Interviewer: What is the target?

Designer: An integrase from an archaeon, possibly just one domain of it.

Interviewer: And the site?

Designer: A mostly helical surface with an adjoining loop, mixing charged and hydrophobic side chains. The binder is a nanobody, numbered sequentially along its chain. All structures and binding outcomes here are computed, not measured.

Interviewer: The target sequence is: MIREFPEPLRSEVKRFLLERADRVRSEEARRNYLKVAKSLARLAGIRSLTELNRETYFRWKRVLVSEDISDFTLKAYTQYVKALIR

The starting nanobody is: QVQLQESGGGLVQAGGSLRLSCAASGSTSLIVVMGWYRQAPGKQRELVAAISRRGRTLYANSVKGRFTISRDNAANTVYLQMNSLKPEDTAVYYCNVILKPSDNYVEEYWGQGTQVTVSS

The two are predicted to dock like this:
Amino acid sequence: MIREFPEPLRSEVKRFLLERADRVRSEEARRNYLKVAKSLARLAGIRSLTELNRETYFRWKRVLVSEDISDFTLKAYTQYVKALIR
Amino acid sequence: QVQLQESGGGLVQAGGSLRLSCAASGSTSLIVVMGWYRQAPGKQRELVAAISRRGRTLYANSVKGRFTISRDNAANTVYLQMNSLKPEDTAVYYCNVILKPSDNYVEEYWGQGTQVTVSS
């Protein structure tokens, strides 16, 4: 079953990507932003980018370090989240 | 359900060291992250360090290089070695554990806290 991607978060991230289409050019990079946004909802419980702050970032990151992912992927996810924060 | 018991806090001079311990009991097989938060009077609680079951660590920048988190998986116990302590490290330190996440739920448990006081 495909995991939930709540609104307004989903629409906010898609708008973020539309506004940056000249800088986020690859389809793979766009998919990764959406994956990371789903991860934020799942692991930190956010439903909007307006809820993304220092506390929710660390709530997300401490759970993310427990997942079976490479150090490279962990760094990439962190960079994507920081870009969403601005 | 998980119960957490902290120990090892106390009063120490600046530059000194302390070692905190937190033993988990109960439904411990689902624990995926153990860690430490701290809260000083009048401040928000902040992450100090966390460690995954496989040993991956995360540190607050303010403690990196001075504090070391470790765990004994067989004993379901997490440790925080605190070296080069400063007065700004004075806080109540809380043990925290996170259970394996379900789809949209992250379950966590907190200890009662142990006081660390660093005198100048």
């Amino acid at each position: 079953m495909i995991r939930e991607f709540p609104e307004p978060l989903r629409s906010e991230v898609k708008r973020f990507l539309l506004e940056r289409a000249d800088r986020v050019r690859s389809e793979e990079a766009r998919r990764n932003y959406l994956k990371v946004a789903k991860s934020l909802a799942r692991l930190a419980g956010i439903r909007s980018l307006t809820e993304l702050n220092r506390e929710t970032y660390f709530r997300w990151k401490r759970v993310l370090v427990s997942e079976d992912i490479s150090d490279f992927t962990l760094k990439a996810y962190t960079q994507y989240v920081k870009a969403l924060i601005r | 359900q998980v119960q957490l018991q902290e120990s090892g806090g106390g009063l120490v001079q600046a530059g000194g060291s302390l070692r905190l311990s937190c033993a988990a009991s109960g439904s411990t097989s689902l624990i995926v992250v153990m860690g430490w938060y701290r809260q000083a009077p009048g401040k928000q609680r902040e992450l100090v360090a966390a460690i995954s079951r496989r040993g991956r660590t995360l540190y607050a920048n303010s403690v990196k290089g001075r504090f070391t988190i470790s765990r004994d998986n067989a004993a379901n116990t997490v440790y925080l070695q605190m070296n080069s302590l400063k007065p700004e490290d004075t806080a109540v330190y809380y043990c925290n554990v996170i259970l394996k996440p379900s789809d949209n739920y992250v379950e966590e448990y907190w200890g009662q806290g142990t006081q660390v006081t660093v005198s100048s």

Each candidate is compared with the reference, the best design so far, and all mutations are in the binder. What does Asn104→Thr in CDR3 do?

Designer: It is a comparable predicted binder, so the reference stays. Asn104 has no stable contact, and threonine only grazes the target's Ile2.

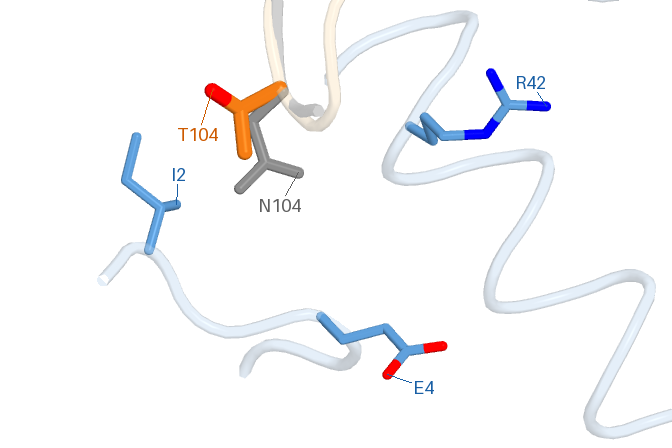
Asn104→Thr near target Ile2, Glu4 and Arg42, with the old side chain gray, the new one orange and target residues blue. In every panel, a dashed line is a polar contact in that particular model; the discussion ignores those that don't recur across predictions.

Interviewer: And Asp103→Tyr with Val106→Tyr, both in CDR3?

Designer: That gives a better predicted binder, the new reference. Asp103 only brushes the target, whereas Tyr103 packs against target Arg42 and makes a backbone hydrogen bond with it. Tyr106 keeps valine's contacts with target Leu43 and Val63 and adds a hydrogen bond to Glu67. Tyrosine offers both a ring for packing and a polar tip, though either mutation could be responsible.

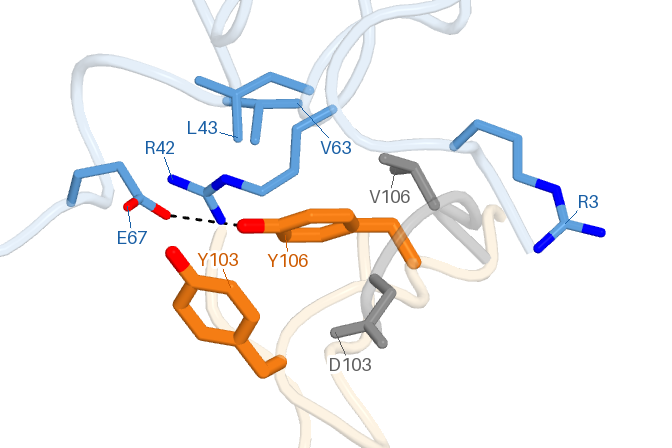
Asp103→Tyr and Val106→Tyr with target Arg42, Leu43, Val63 and Glu67.

Interviewer: What about Tyr106→Asn?

Designer: A poorer predicted binder. Asparagine hardly reaches the target's Leu43 and Val63 and loses the bond to Glu67. It is probably too short and polar for that hydrophobic patch.

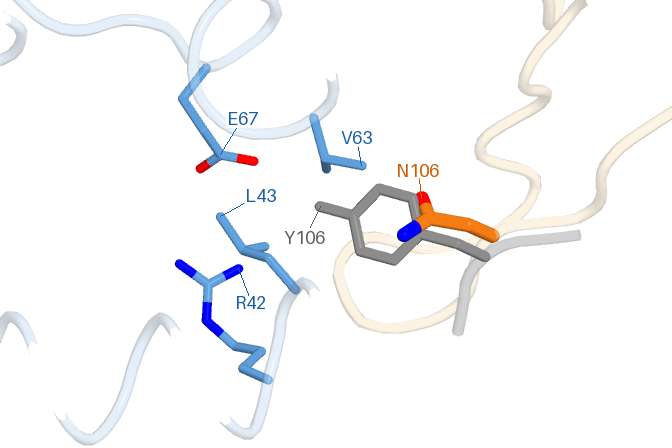
Tyr106→Asn beside target Leu43, Val63 and Glu67.

Interviewer: Val33→Ala in CDR1, with Tyr106→Glu?

Designer: This candidate is a far poorer predicted binder, with no reliable docking. Val33 only skims the target's Arg62 and Ser66. Glutamate would put a negative charge by the hydrophobic patch and target Glu67, a plausible problem, but alanine may contribute too.

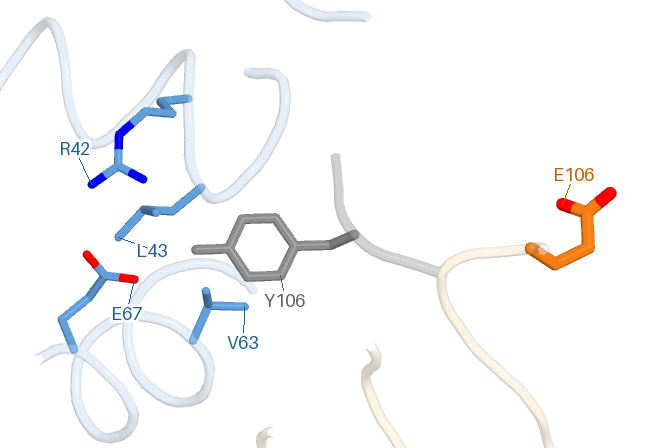
Tyr106→Glu laid onto the reference pose, near target Leu43, Val63 and Glu67.

Interviewer: Arg56→Gln in CDR2, with Asn96→Gln in CDR3?

Designer: Again a far poorer predicted binder, whose placement is uncertain. In the reference, Arg56 forms a salt bridge with target Asp71, hydrogen-bonds to the backbone of Val65 and Ile69, and rests against Val65 and Leu74. Binder Asn96 bonds to target Arg62. The mutations remove a charge and lengthen an amide, and their effects can't be separated.

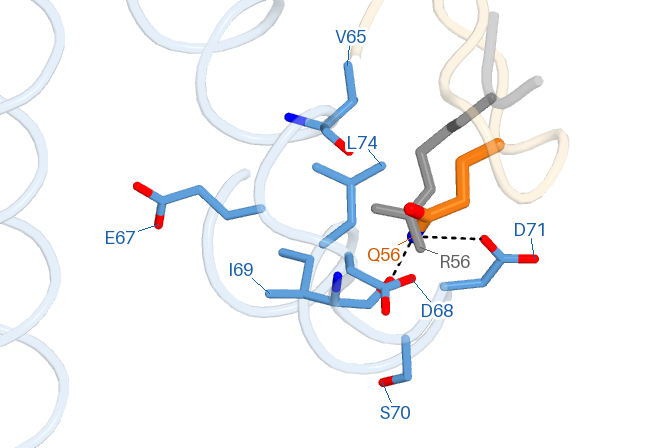
Arg56→Gln near target Val65, Ile69, Asp71 and Leu74.

Interviewer: How does Arg54→Gln in CDR2 fare with Tyr106→Met?

Designer: It is about as good a predicted binder, and the reference stands. Gln54 gives up arginine's salt bridge to target Asp68. Met106 keeps target Val63, trading Leu43 and Glu67 for Arg59, while binder Tyr103 gains a hydrogen bond to target Arg42. The lost contacts seem dispensable in this combination.

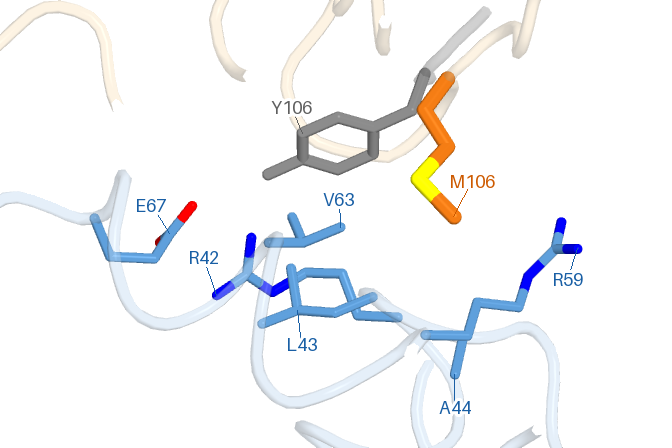
Tyr106→Met among target Leu43, Arg59, Val63 and Glu67.

Interviewer: And Arg56→Leu alone?

Designer: The result is a poorer predicted binder, without a dependable pose. Leucine can supply neither the charge for target Asp71 nor hydrogen bonds to the backbone, suggesting that hydrophobic packing is insufficient here.

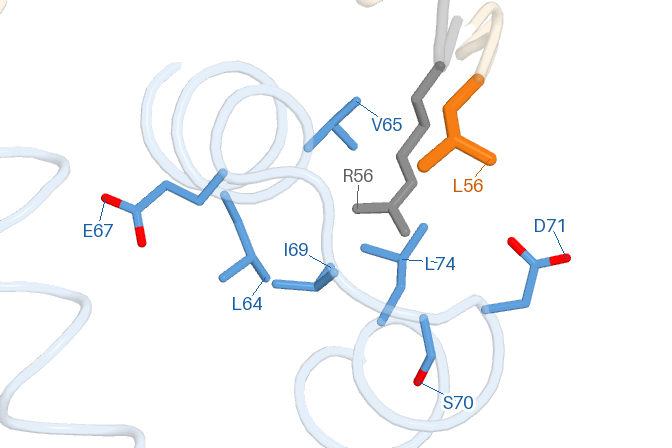
Arg56→Leu near target Val65, Ile69 and Asp71.

Interviewer: What does Val33→Asn do?

Designer: It makes a better predicted binder and becomes the reference. Where valine scarcely touches, asparagine packs against target Arg62 and hydrogen-bonds to that residue, backbone included, and to Ser66. Binder Val32 and Asn96 gain backbone hydrogen bonds too. A compact amide, both donor and acceptor, seems well matched to this polar spot.

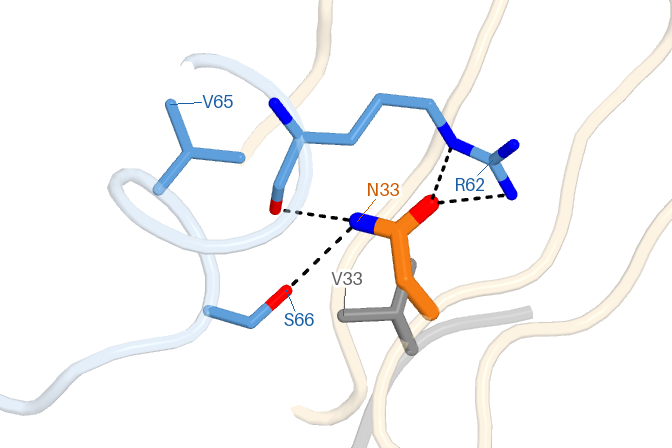
Val33→Asn facing target Arg62, Val65 and Ser66.

Interviewer: Leu58→Gln in CDR2, with Tyr103→Glu?

Designer: Together they yield a poorer predicted binder. Leu58 lies against the target's Lys61, Arg62 and Val65, and glutamine retains only Arg62. Glu103 makes no lasting contact, although its charge might seem to suit target Arg42. Lost packing at either position could explain it.

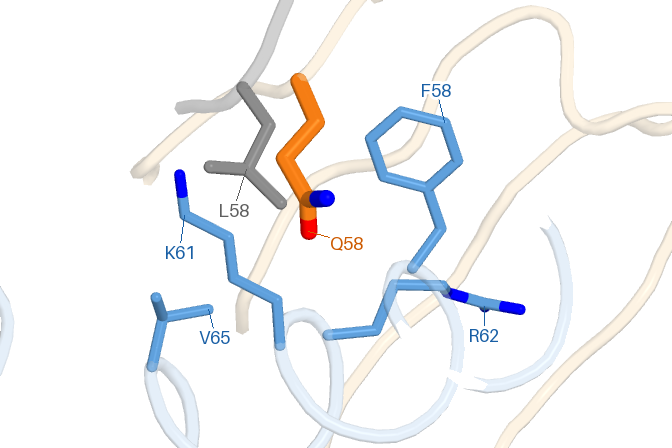
Leu58→Gln beside target Lys61, Arg62 and Val65.

Interviewer: Asn33→Trp with Asn96→Trp?

Designer: A far poorer predicted binder, with no credible complex. Both asparagines hydrogen-bond to the target's Arg62, and bulky rings would probably crowd it and break that network.

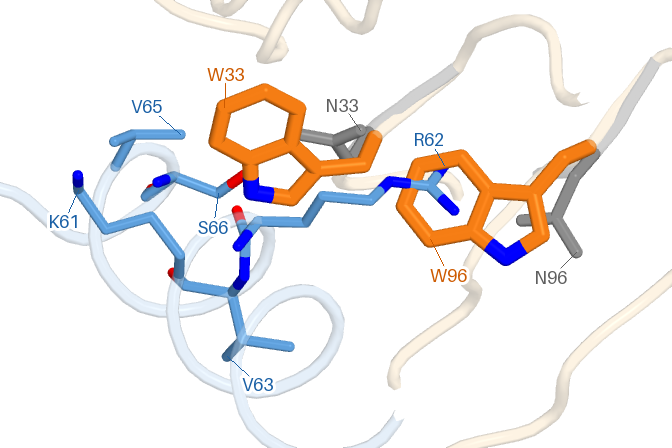
Asn33→Trp and Asn96→Trp laid onto the reference pose, around target Arg62 and Ser66.

Interviewer: Glu108→Ile, in CDR3?

Designer: That is a poorer predicted binder. In this reference, Glu108 packs and forms a salt bridge with target Arg59, while isoleucine holds no steady contact. Binder Arg56 gains bonds to the target's backbone, but these apparently don't make up for the lost charge pair.

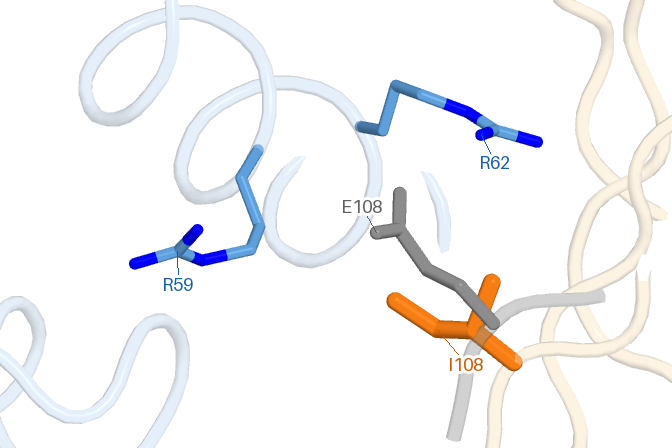
Glu108→Ile near target Arg59 and Arg62.

Interviewer: Ser52→Thr in CDR2, with Glu108→Asp?

Designer: This pair is a better predicted binder and takes over as the reference. Threonine keeps serine's contact with target Ser66 and, with its extra methyl, also meets Val65. The shorter Asp108 preserves the salt bridge to target Arg59, which binder Ile98 now packs against as well. The fit may be snugger, but neither mutation can take the credit alone.

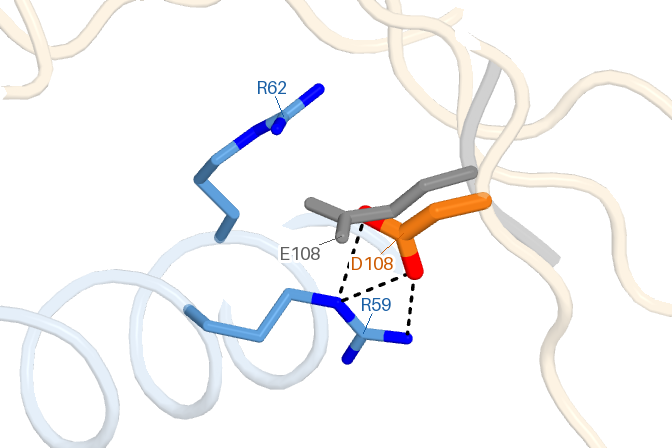
Glu108→Asp near target Arg59 and Arg62.

Interviewer: Pro101→Leu, in CDR3?

Designer: A better predicted binder results, and it is now the reference. Neither residue contacts the target steadily here, so contacts don't explain the gain. Removing proline may let the loop settle differently.

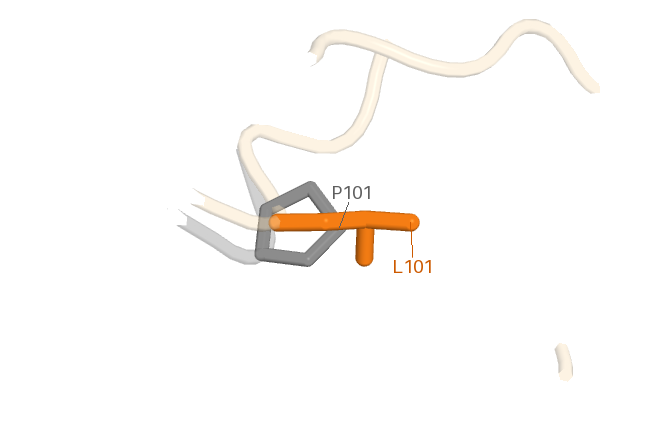
Pro101→Leu, with no target residue close enough to be drawn.

Interviewer: What about Tyr106→Leu?

Designer: It is a far poorer predicted binder. Leucine still meets target Leu43 and Val63 but loses the Glu67 bond, and binder Ile98, Asn104 and Asp108 all lose packing. The methionine candidate manages without that bond, so side-chain shape and support for the loop may matter more.

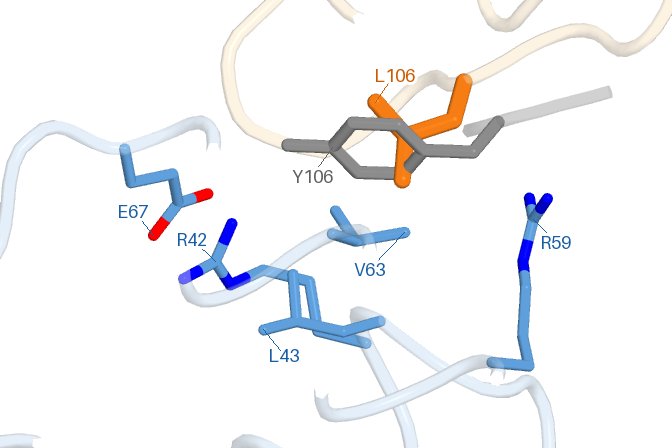
Tyr106→Leu among target Leu43, Arg59, Val63 and Glu67.

Interviewer: Asn96→Gln with Tyr106→Val?

Designer: That combination is also a far poorer predicted binder. Gln96 still bonds to target Arg62 but loses the backbone hydrogen bond. Val106 only grazes the hydrophobic patch and misses target Glu67. The salt bridge from binder Arg45 to target Glu55 disappears too, suggesting a broader loosening that can't be pinned on either mutation.

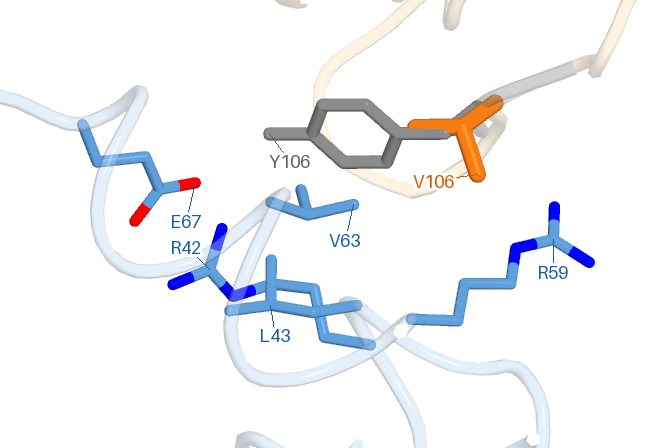
Tyr106→Val among target Leu43, Arg59, Val63 and Glu67.

Interviewer: And Tyr103→Arg?

Designer: An equivalent predicted binder, so the reference is unchanged. Arginine keeps the packing and backbone bond with target Arg42 and adds a salt bridge to Glu4. It also sets a positive charge beside Arg42, which may offset the gain.

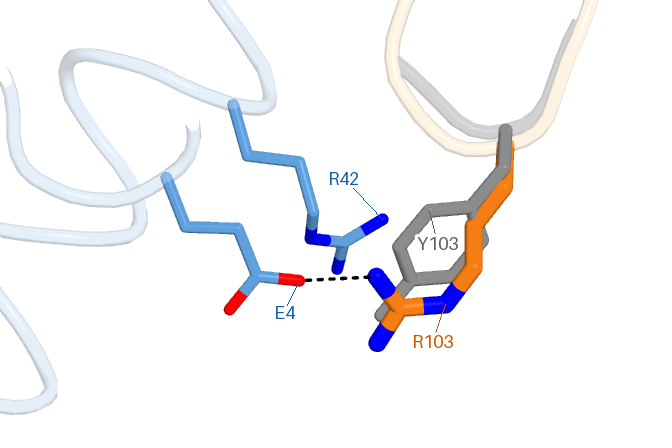
Tyr103→Arg with target Glu4 and Arg42.

Interviewer: Gly35→Gln, in CDR1?

Designer: The candidate is a far poorer predicted binder and finds no convincing pose. Glycine just touches the target's Arg62, and having no side chain probably leaves room that glutamine would fill.

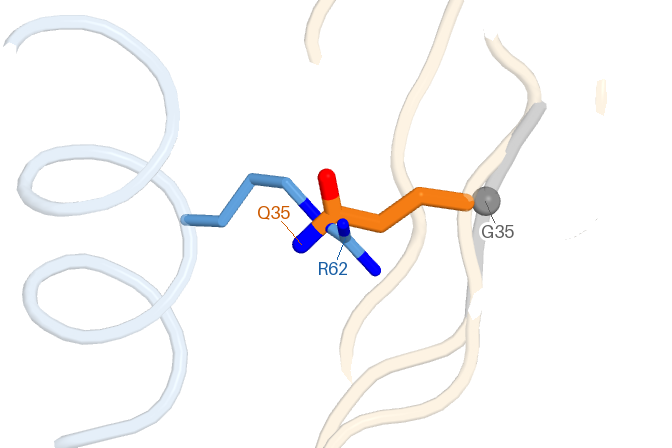
Gly35→Gln laid onto the reference pose, beside target Arg62.

Interviewer: Asn33→Lys with Arg56→Ile?

Designer: They make a far poorer predicted binder, with no trustworthy placement. Lysine would replace asparagine's hydrogen-bonding amide with a positive charge beside target Arg62, and isoleucine can't form arginine's salt bridge to target Asp71. Either could be damaging.

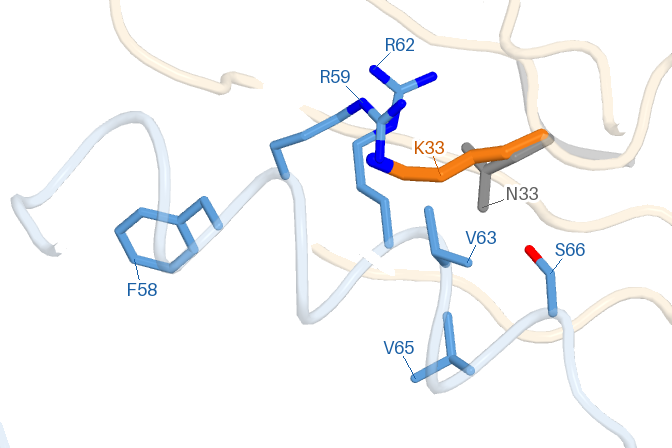
Asn33→Lys laid onto the reference pose, near target Arg62 and Ser66.

Interviewer: Which design is best overall?

Designer: The one carrying Val33→Asn, Ser52→Thr, Pro101→Leu, Asp103→Tyr, Val106→Tyr and Glu108→Asp. It is a far better predicted binder than the start, with a confidently modelled interface.

Its sequence is: QVQLQESGGGLVQAGGSLRLSCAASGSTSLIVNMGWYRQAPGKQRELVAAITRRGRTLYANSVKGRFTISRDNAANTVYLQMNSLKPEDTAVYYCNVILKLSYNYYEDYWGQGTQVTVSS

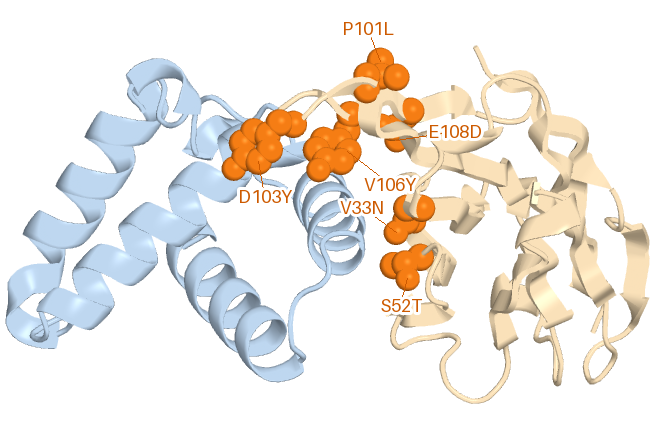
The final complex, with the target pale blue, the binder pale orange and side chains that differ from the start as orange spheres.

Interviewer: So what does this target want from a binder?

Designer: The predictions favor compact hydrogen-bonding partners around the target's Arg62, namely binder Asn33 and Asn96, with Gly35 leaving space. They favor binder Arg56 opposite target Asp71, and an acid at binder position 108 opposite target Arg59.

For packing, they favor binder Tyr106 over target Leu43 and Val63, tyrosine or arginine at 103 against target Arg42, and Thr52 and Leu58 against target Val65. Leucine at binder 101 is preferred to proline, for unclear reasons.

They argue against bulk or positive charge crowding the target's Arg62, hydrophobic replacements for the charges at binder 56 and 108, and swapping Tyr106 for a short polar residue or even leucine.